The target is an AsnC/Lrp ligand binding domain-containing transcription regulator from Candidatus Verstraetearchaeota.

Target sequence: MVFTAYVLGVCQIGKEREVLEKCLGIKGVVEGTVVFGEYDIIVKIQTTDVKELSKRVEEIRRIEGLLRSATLISI

Starting minibinder sequence: SEYHLFLRTEDGRYYLVIVYTDEKGRLRAHQFEVGEELAQKVRKYVANPENSSVNEFLDELIELATDERLKELLKKVKASGKVSVHVNN

In silico complex, binder last:
């Protein structure tokens, strides 16, 4: 069973690529890119364990330069 | 190609977030603040999706949406024929 989440993030100006690179280095992050609009980045996370999904989301939220985020869980 | 609709609640306000992959394979997301009537339609649909067609559901959202950009995007969602709907509380 695969659990999927998306994290939408607002980044400190000029740090979008750095934050995205740090996100992509976290286990379970399968995709991420810069977006336009209210958010600067979107990251897709997939795990086989819901506890692991929560852990990876919290790791992302702690990344320096990520000012705020919204987490969307697809169950 | 598939659209994912998420109802998100934050600080007593409701948001409809639409996530999809564009033709170049890139993730896209759009967030719109929505009213309680629209939010309740999403919750009712997710709670018992077999009681209404997805097209009827999307038509109701289109009618209730006040943001023209949301209406336009929902029309694209309907035309795609591939949508999933989620509630995040």
């Amino acid at each position: 069973m695969v659990f999927t989440a998306y994290v939408l993030g607002v980044c400190q100006i000029g740090k979008e690529r750095e934050v995205l690179e740090k996100c992509l280095g976290i286990k379970g992050v399968v995709e991420g890119t810069v977006v336009f609009g209210e958010y600067d980045i979107i990251v897709k996370i997939q795990t086989t364990d819901v506890k692991e999904l929560s852990k990876r989301v919290e790791e992302i939220r702690r990344i320096e330069g990520l000012l705020r985020s919204a987490t969307l869980i697809s169950i | 190609s598939e659209y994912h609709l998420f109802l998100r609640t934050e600080d007593g306000r409701y948001y409809l977030v639409i996530v999809y992959t564009d033709e170049k394979g890139r993730l896209r997301a759009h967030q719109f603040e929505v009213g309680e009537e629209l939010a309740q339609k999403v919750r009712k649909y997710v709670a018992n999706p077999e009681n209404s067609s997805v097209n009827e559901f999307l038509d109701e959202l289109i009618e209730l949406a006040t943001d023209e950009r949301l209406k336009e995007l929902l029309k694209k969602v309907k035309a795609s024929g591939k949508v999933s709907v989620h509630v995040n509380n």

All structures and effects described here come from computation, and none from experiment.

## Design 1

What does V19T+N88R do to the bound state? It is predicted to be greatly destabilised, with no reliable placement of the binder. Binder V19 rested against target Y6, while binder N88 touched target L72 and hydrogen-bonded to the backbone of I73. Either added polarity at 19 or a long, charged arginine at 88 could be responsible. The starting sequence remains our working design.

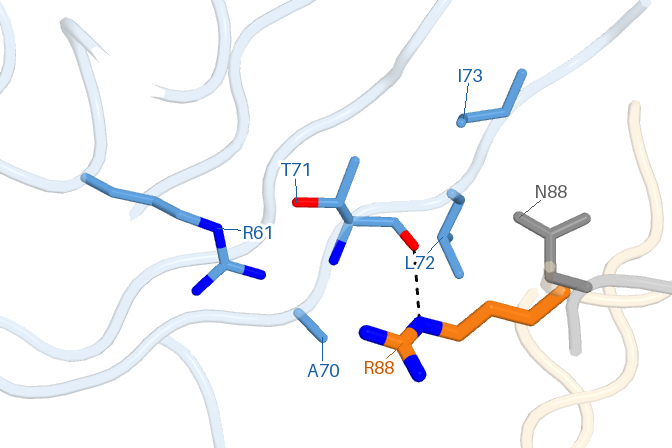
N88R near target T71, L72 and I73, with the old side chain gray, the new one orange and target residues blue. Only one of the repeated predictions is pictured each time, with dashes for its possible hydrogen bonds; only those that persist from model to model count as bonds in the text.

## Design 2

Does H4I+H86E weaken binding? No, predicted binding looks about the same. Isoleucine settles against target Y6, where histidine only grazed Y6 and S74, and glutamate keeps position 86 against target S74. The firmer contact brings no net gain, and neither edit is kept.

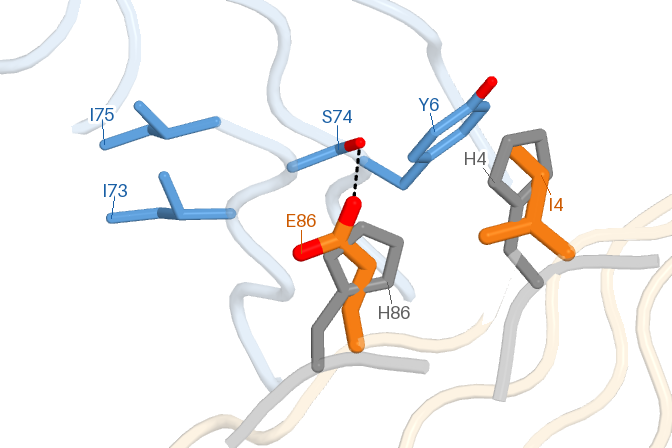
H4I and H86E near target Y6 and S74.

## Design 3

How does H4N+T21Y compare with the working design? It outperforms it in predicted affinity, and both edits are kept. Asparagine, like histidine, only brushes target Y6 and S74. Threonine had no lasting contact, but tyrosine reaches target E31, lies against it and hydrogen-bonds to both E31 and K44. Its hydroxyl can donate and accept, which suits this charged pair and makes T21Y the likelier contributor, though it is not tested alone.

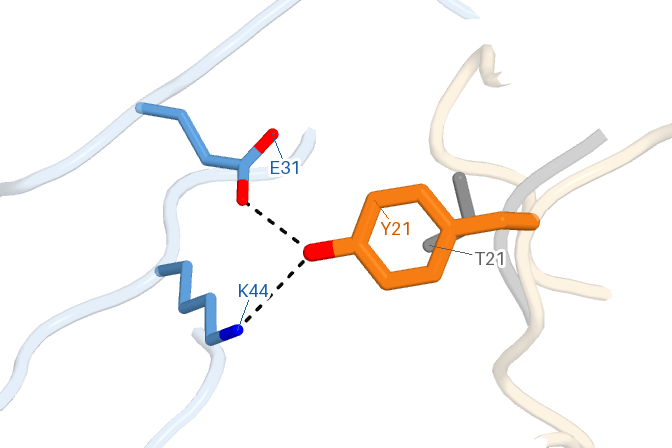
T21Y with target E31 and K44.

## Design 4

If N4I+F6W were the only difference, would binding remain the same? No, it is predicted to decrease, so we keep neither edit. Binder F6 spanned target Y6, L72, I73 and S74; tryptophan retains only the first two. I4 again meets target Y6, and binder N88 gains a hydrogen bond to the target's T71 backbone. Since I4 appeared earlier without net harm, the larger ring is the stronger suspect.

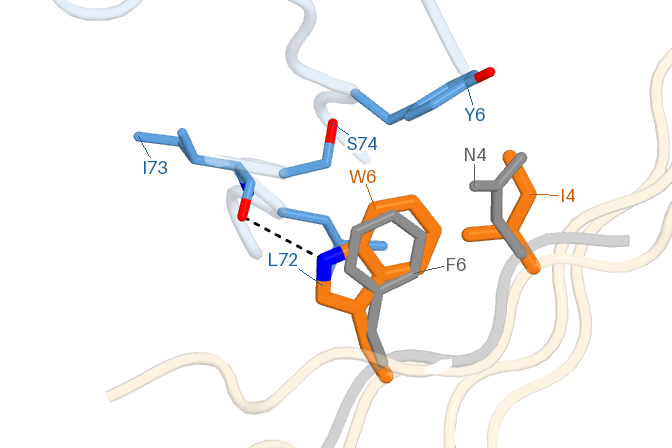
N4I and F6W near target Y6, L72, I73 and S74.

## Design 5

Tighter or looser binding after V17I? Neither, really, in the prediction. Both side chains sit against target L72. Binder V19 picks up target I42 while binder F6 loses target I73. There seems to be room for an extra carbon but little reward, and valine stays.

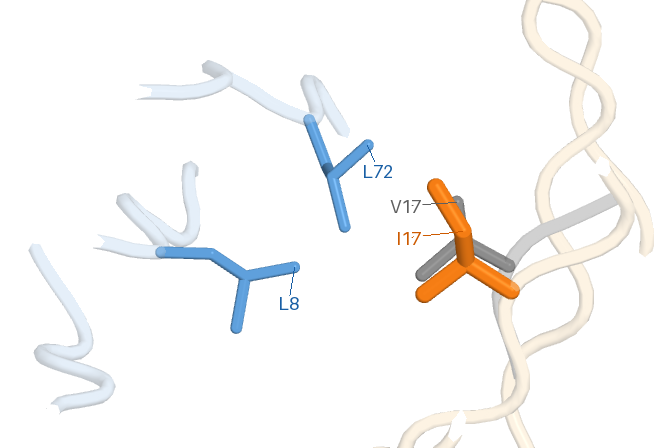
V17I beside target L8 and L72.

## Design 6

How does R8N+N88D look for binding? Poor; predicted binding deteriorates sharply, and the pair is dropped. Position 8 trades target A70 for L72, and D88 loses asparagine's hold on target L72 and the I73 backbone. Aspartate has much the same shape but no amide hydrogen to donate, which may explain that lost bond.

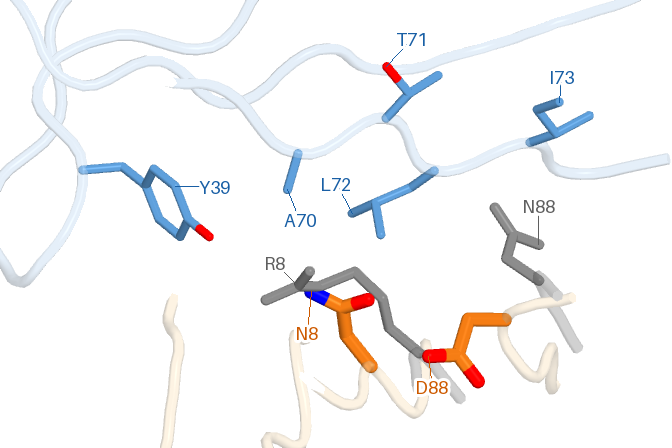
R8N and N88D near target A70, L72 and I73.

## Design 7

How does L27S+N88L affect the bound state? It is predicted to be much less stable, with no dependable binding arrangement, so we move on without it. Binder L27 bridged target Y6, E31 and I42, probably too wide a span for small, polar serine. Leucine at 88, meanwhile, has no side-chain group to hydrogen-bond with the target's I73 backbone.

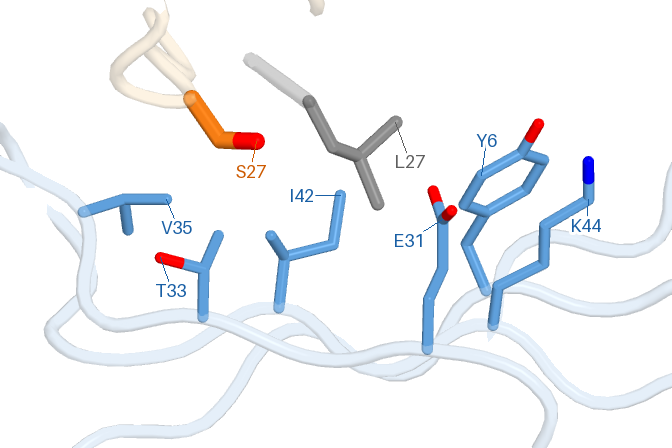
L27S near target Y6, E31 and I42.

## Design 8

Does A29P weaken binding? No, it is predicted to strengthen it, and proline joins the working design. Alanine, in the binder's third strand, touched only target L8; proline reaches L8, V35 and I42. Proline often disrupts strands, but here its compact ring appears to fill a hydrophobic patch. As the only edit, it earns the credit.

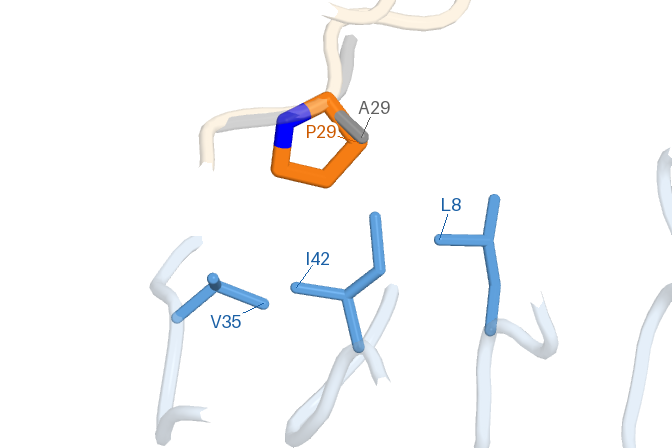
A29P with target L8, V35 and I42.

## Design 9

How does V19K+Y21F measure up to the working design? It falls far short in predicted affinity, leaves the binder's position uncertain and is discarded. Lysine puts a charge where valine met target Y6 and I42. Phenylalanine lacks the hydroxyl that bonded to target E31 and K44. Either could be costly.

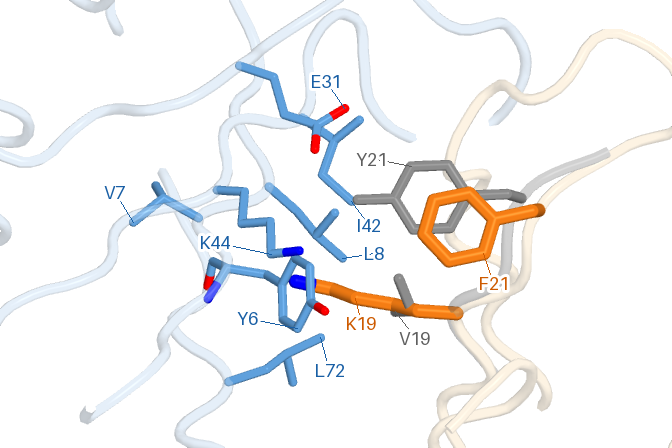
V19K and Y21F, laid onto the earlier design's pose, near target Y6, E31, I42 and K44.

## Design 10

With F6E+P29G, would binding stay the same? No, it is expected to drop steeply, and no convincing complex forms. Glutamate replaces the ring lying across target Y6, L72, I73 and S74, and glycine offers no side chain to target L8, V35 and I42. Two largely hydrophobic contacts are presumably lost together. Neither edit stays.

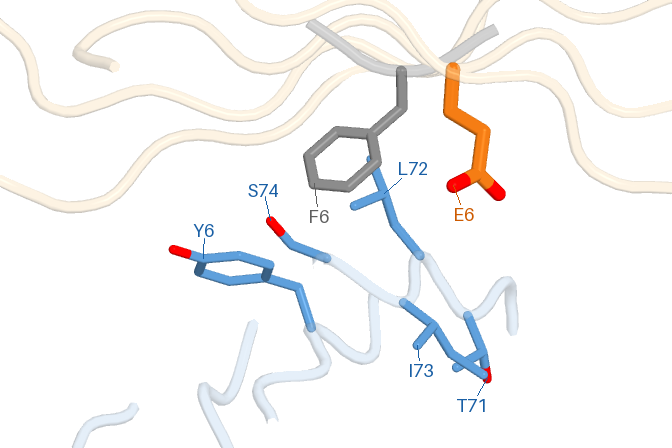
F6E near target Y6, L72, I73 and S74.

## Design 11

Is binding tighter or looser after L27H+P29H? Far looser, by prediction, with no settled binding mode. Both original side chains touched target I42, with L27 also on Y6 and E31, and P29 on L8 and V35. Two polar rings probably suit this mostly oily surface poorly, and we drop them.

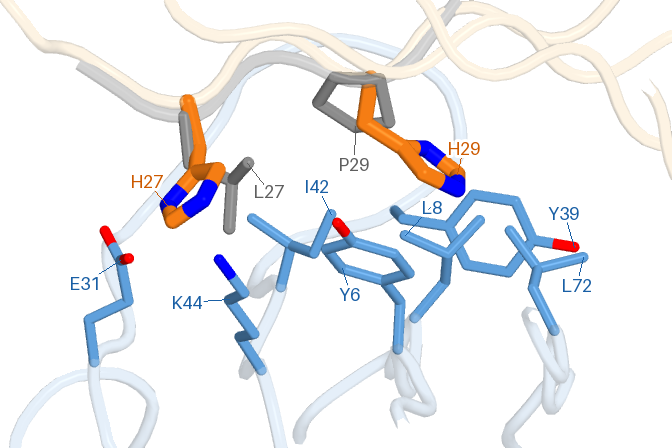
L27H and P29H, laid onto the earlier design's pose, near target Y6, L8 and I42.

## Design 12

What is the outlook for P29K+Q31S? Poor: predicted binding is much worse, the binder cannot be placed reliably, and the pair is set aside. Lysine brings charge to proline's hydrophobic patch. Binder Q31 lay against target Y39 and hydrogen-bonded to it and E38, loop residues that serine may be too short to reach.

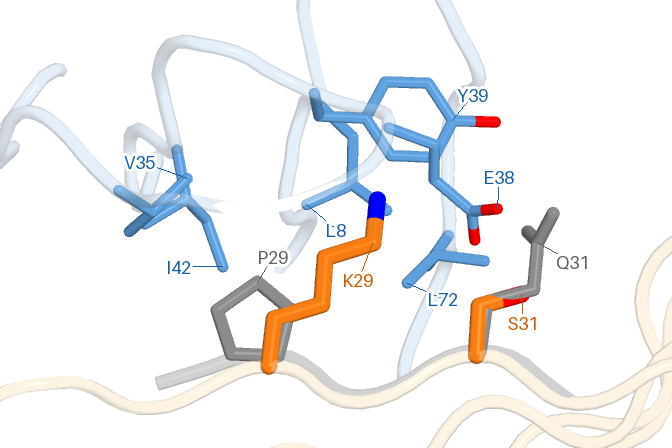
P29K and Q31S, laid onto the earlier design's pose, near target L8, V35, E38 and Y39.

## Design 13

What is the impact of Y21L+N88D on the bound state? It is strongly destabilised in the model, so neither edit is kept. L21 only skims target E31, without tyrosine's hydrogen bonds to E31 and K44. D88 merely brushes target T71, L72 and I73, again losing the backbone bond. Both polar anchors go at once, so we cannot divide the blame.

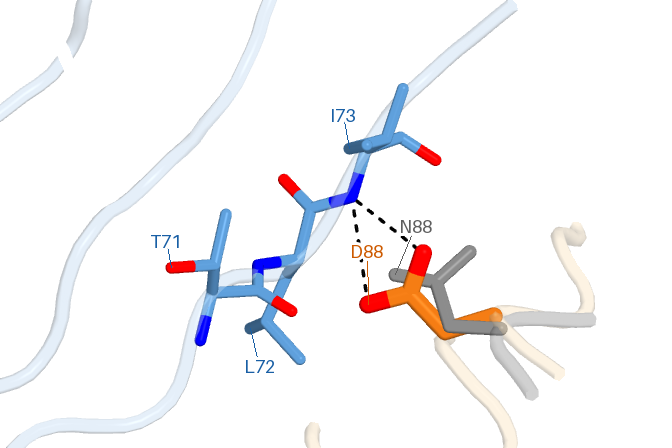
N88D beside target T71, L72 and I73.

## Design 14

Does E37D weaken binding? No, computed binding looks essentially unaffected. This position lies in the binder's first helix, and neither acid makes a lasting target contact. Glutamate stays.

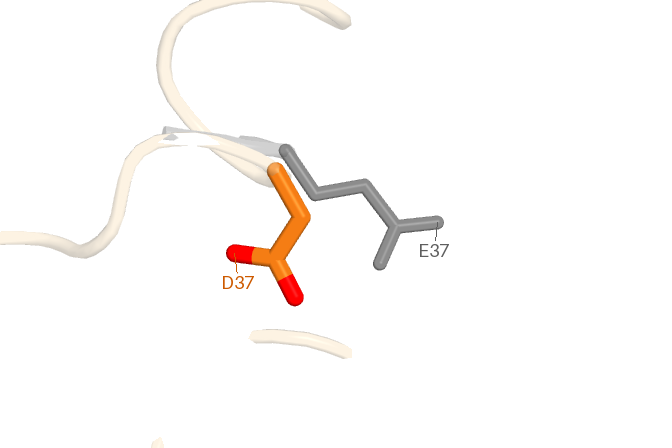
E37D, with no target residue close enough to draw.

## Design 15

How does R8V+H86L compare with the working design? Its predicted affinity is far lower, and it is dropped. Valine gives up target A70 and just grazes L72. Leucine still meets target S74 but loses the hydrogen bond that H86 makes to it in the working design. New hydrogen bonds, from binder N4 to target Y6 and binder N88 to the target's T71 backbone, apparently cannot compensate.

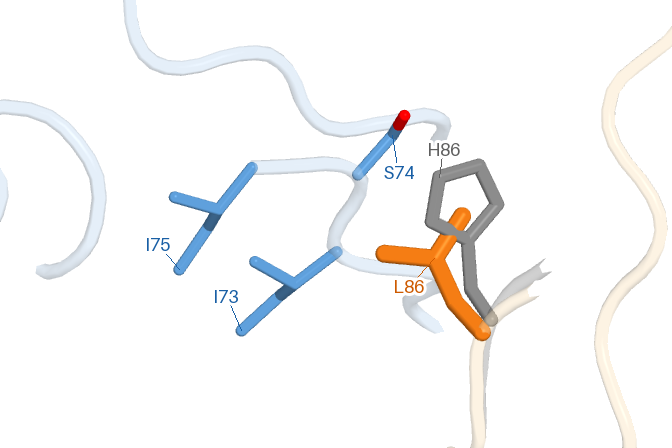
H86L beside target I73, S74 and I75.

## Design 16

Would binding hold steady with F6Y+L27W? No, a large decrease is predicted, and we keep neither. Tyrosine loses phenylalanine's contact with target I73. Tryptophan retains leucine's partners and adds target G32, T33, V43 and K44. Elsewhere, binder R8 moves from target A70 to Y39 and L72, binder E10 hydrogen-bonds to target Y39, and binder P29 loses target L8 and V35. The added bulk may shift the binder, buying new contacts at the expense of better ones.

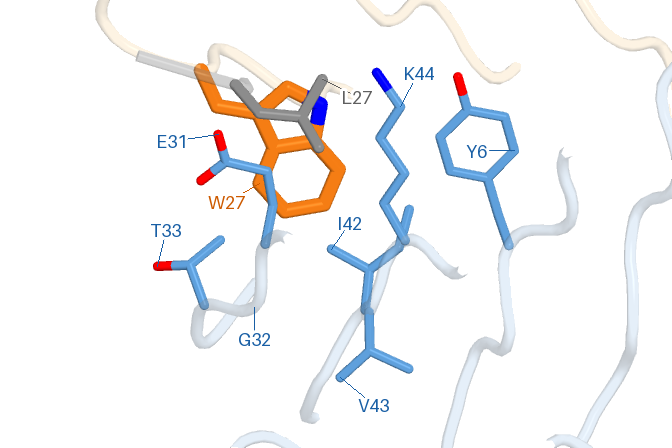
L27W near target Y6, E31, T33 and I42, with the old binder laid onto the new pose.

## Design 17

Tighter or looser after R8E+P29L? Much looser, the prediction says, so the working design stands. Glutamate reverses the charge at 8 and moves from target A70 to L72. Leucine keeps target L8 and I42 but misses V35, and binder Q31 loses its hydrogen bond to target Y39. Position 29 may need proline's shape as well as its hydrophobicity.

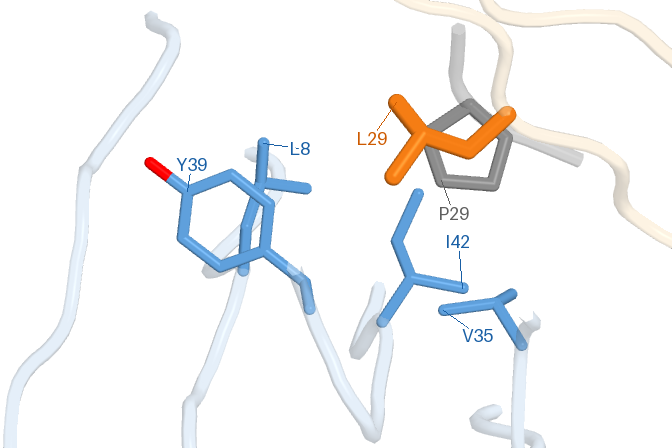
P29L near target L8, V35, Y39 and I42.

## Design 18

How does F6L+L27V look? Poor; predicted binding falls off heavily, with no trustworthy docked arrangement, and both edits are dropped. Each stays hydrophobic but shrinks a side chain that bordered target Y6. The smaller pair may no longer reach across to target L72 and I42, respectively.

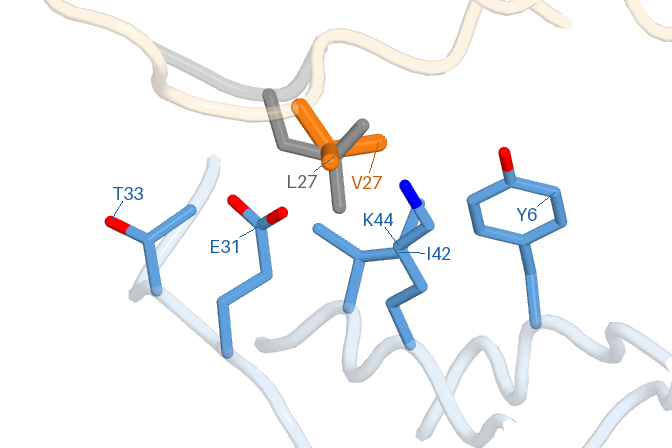
L27V, laid onto the earlier design's pose, near target Y6, E31 and I42.

## Design 19

What does H30A+K44E do to the bound state? It is predicted to be stabilised, and both edits are kept. Binder position 30 is in the third strand and binder position 44 in the first helix. Neither has a lasting target contact before or after, so the contacts do not explain the gain.

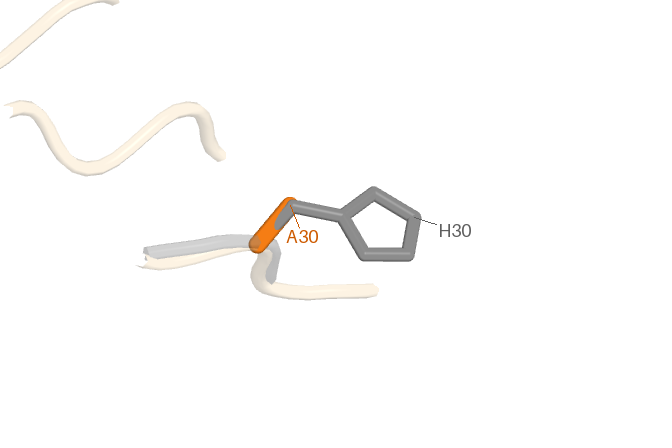
H30A, with no target residue close enough to draw.

## What this target wants

The best design carries H4N+T21Y+A29P+H30A+K44E. It is predicted to bind far better than the start, with a confidently modelled interface.

Final sequence: SEYNLFLRTEDGRYYLVIVYYDEKGRLRPAQFEVGEELAQKVREYVANPENSSVNEFLDELIELATDERLKELLKKVKASGKVSVHVNN

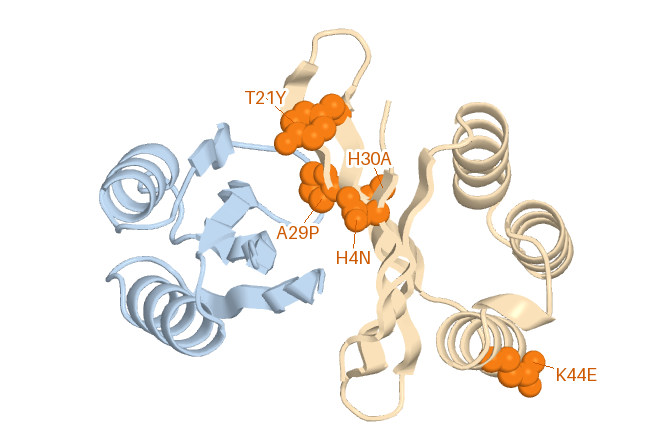
The final complex, with the target pale blue, the binder pale orange and the changed side chains as orange spheres.

The predictions favor a binder sheet with closely fitted hydrophobic side chains: F6 across target Y6, L72, I73 and S74; valine or isoleucine at 17 on target L72; V19 and L27 on target Y6 and I42; and P29 on target L8, V35 and I42.

Around these, they favor hydrogen-bonding side chains: Y21 for target E31 and K44, Q31 for target E38 and Y39, and N88 for the target's I73 backbone. A polar residue at 86 appears to suit target S74, and every design replacing binder R8, which rests on target A70, fares much worse.

They argue against charged or polar residues in the hydrophobic centre, larger or smaller side chains at binder positions 6 and 27, and removing the hydrogen-bonding groups around it. Most of these warnings come from paired edits, so the cost of any one edit remains an inference.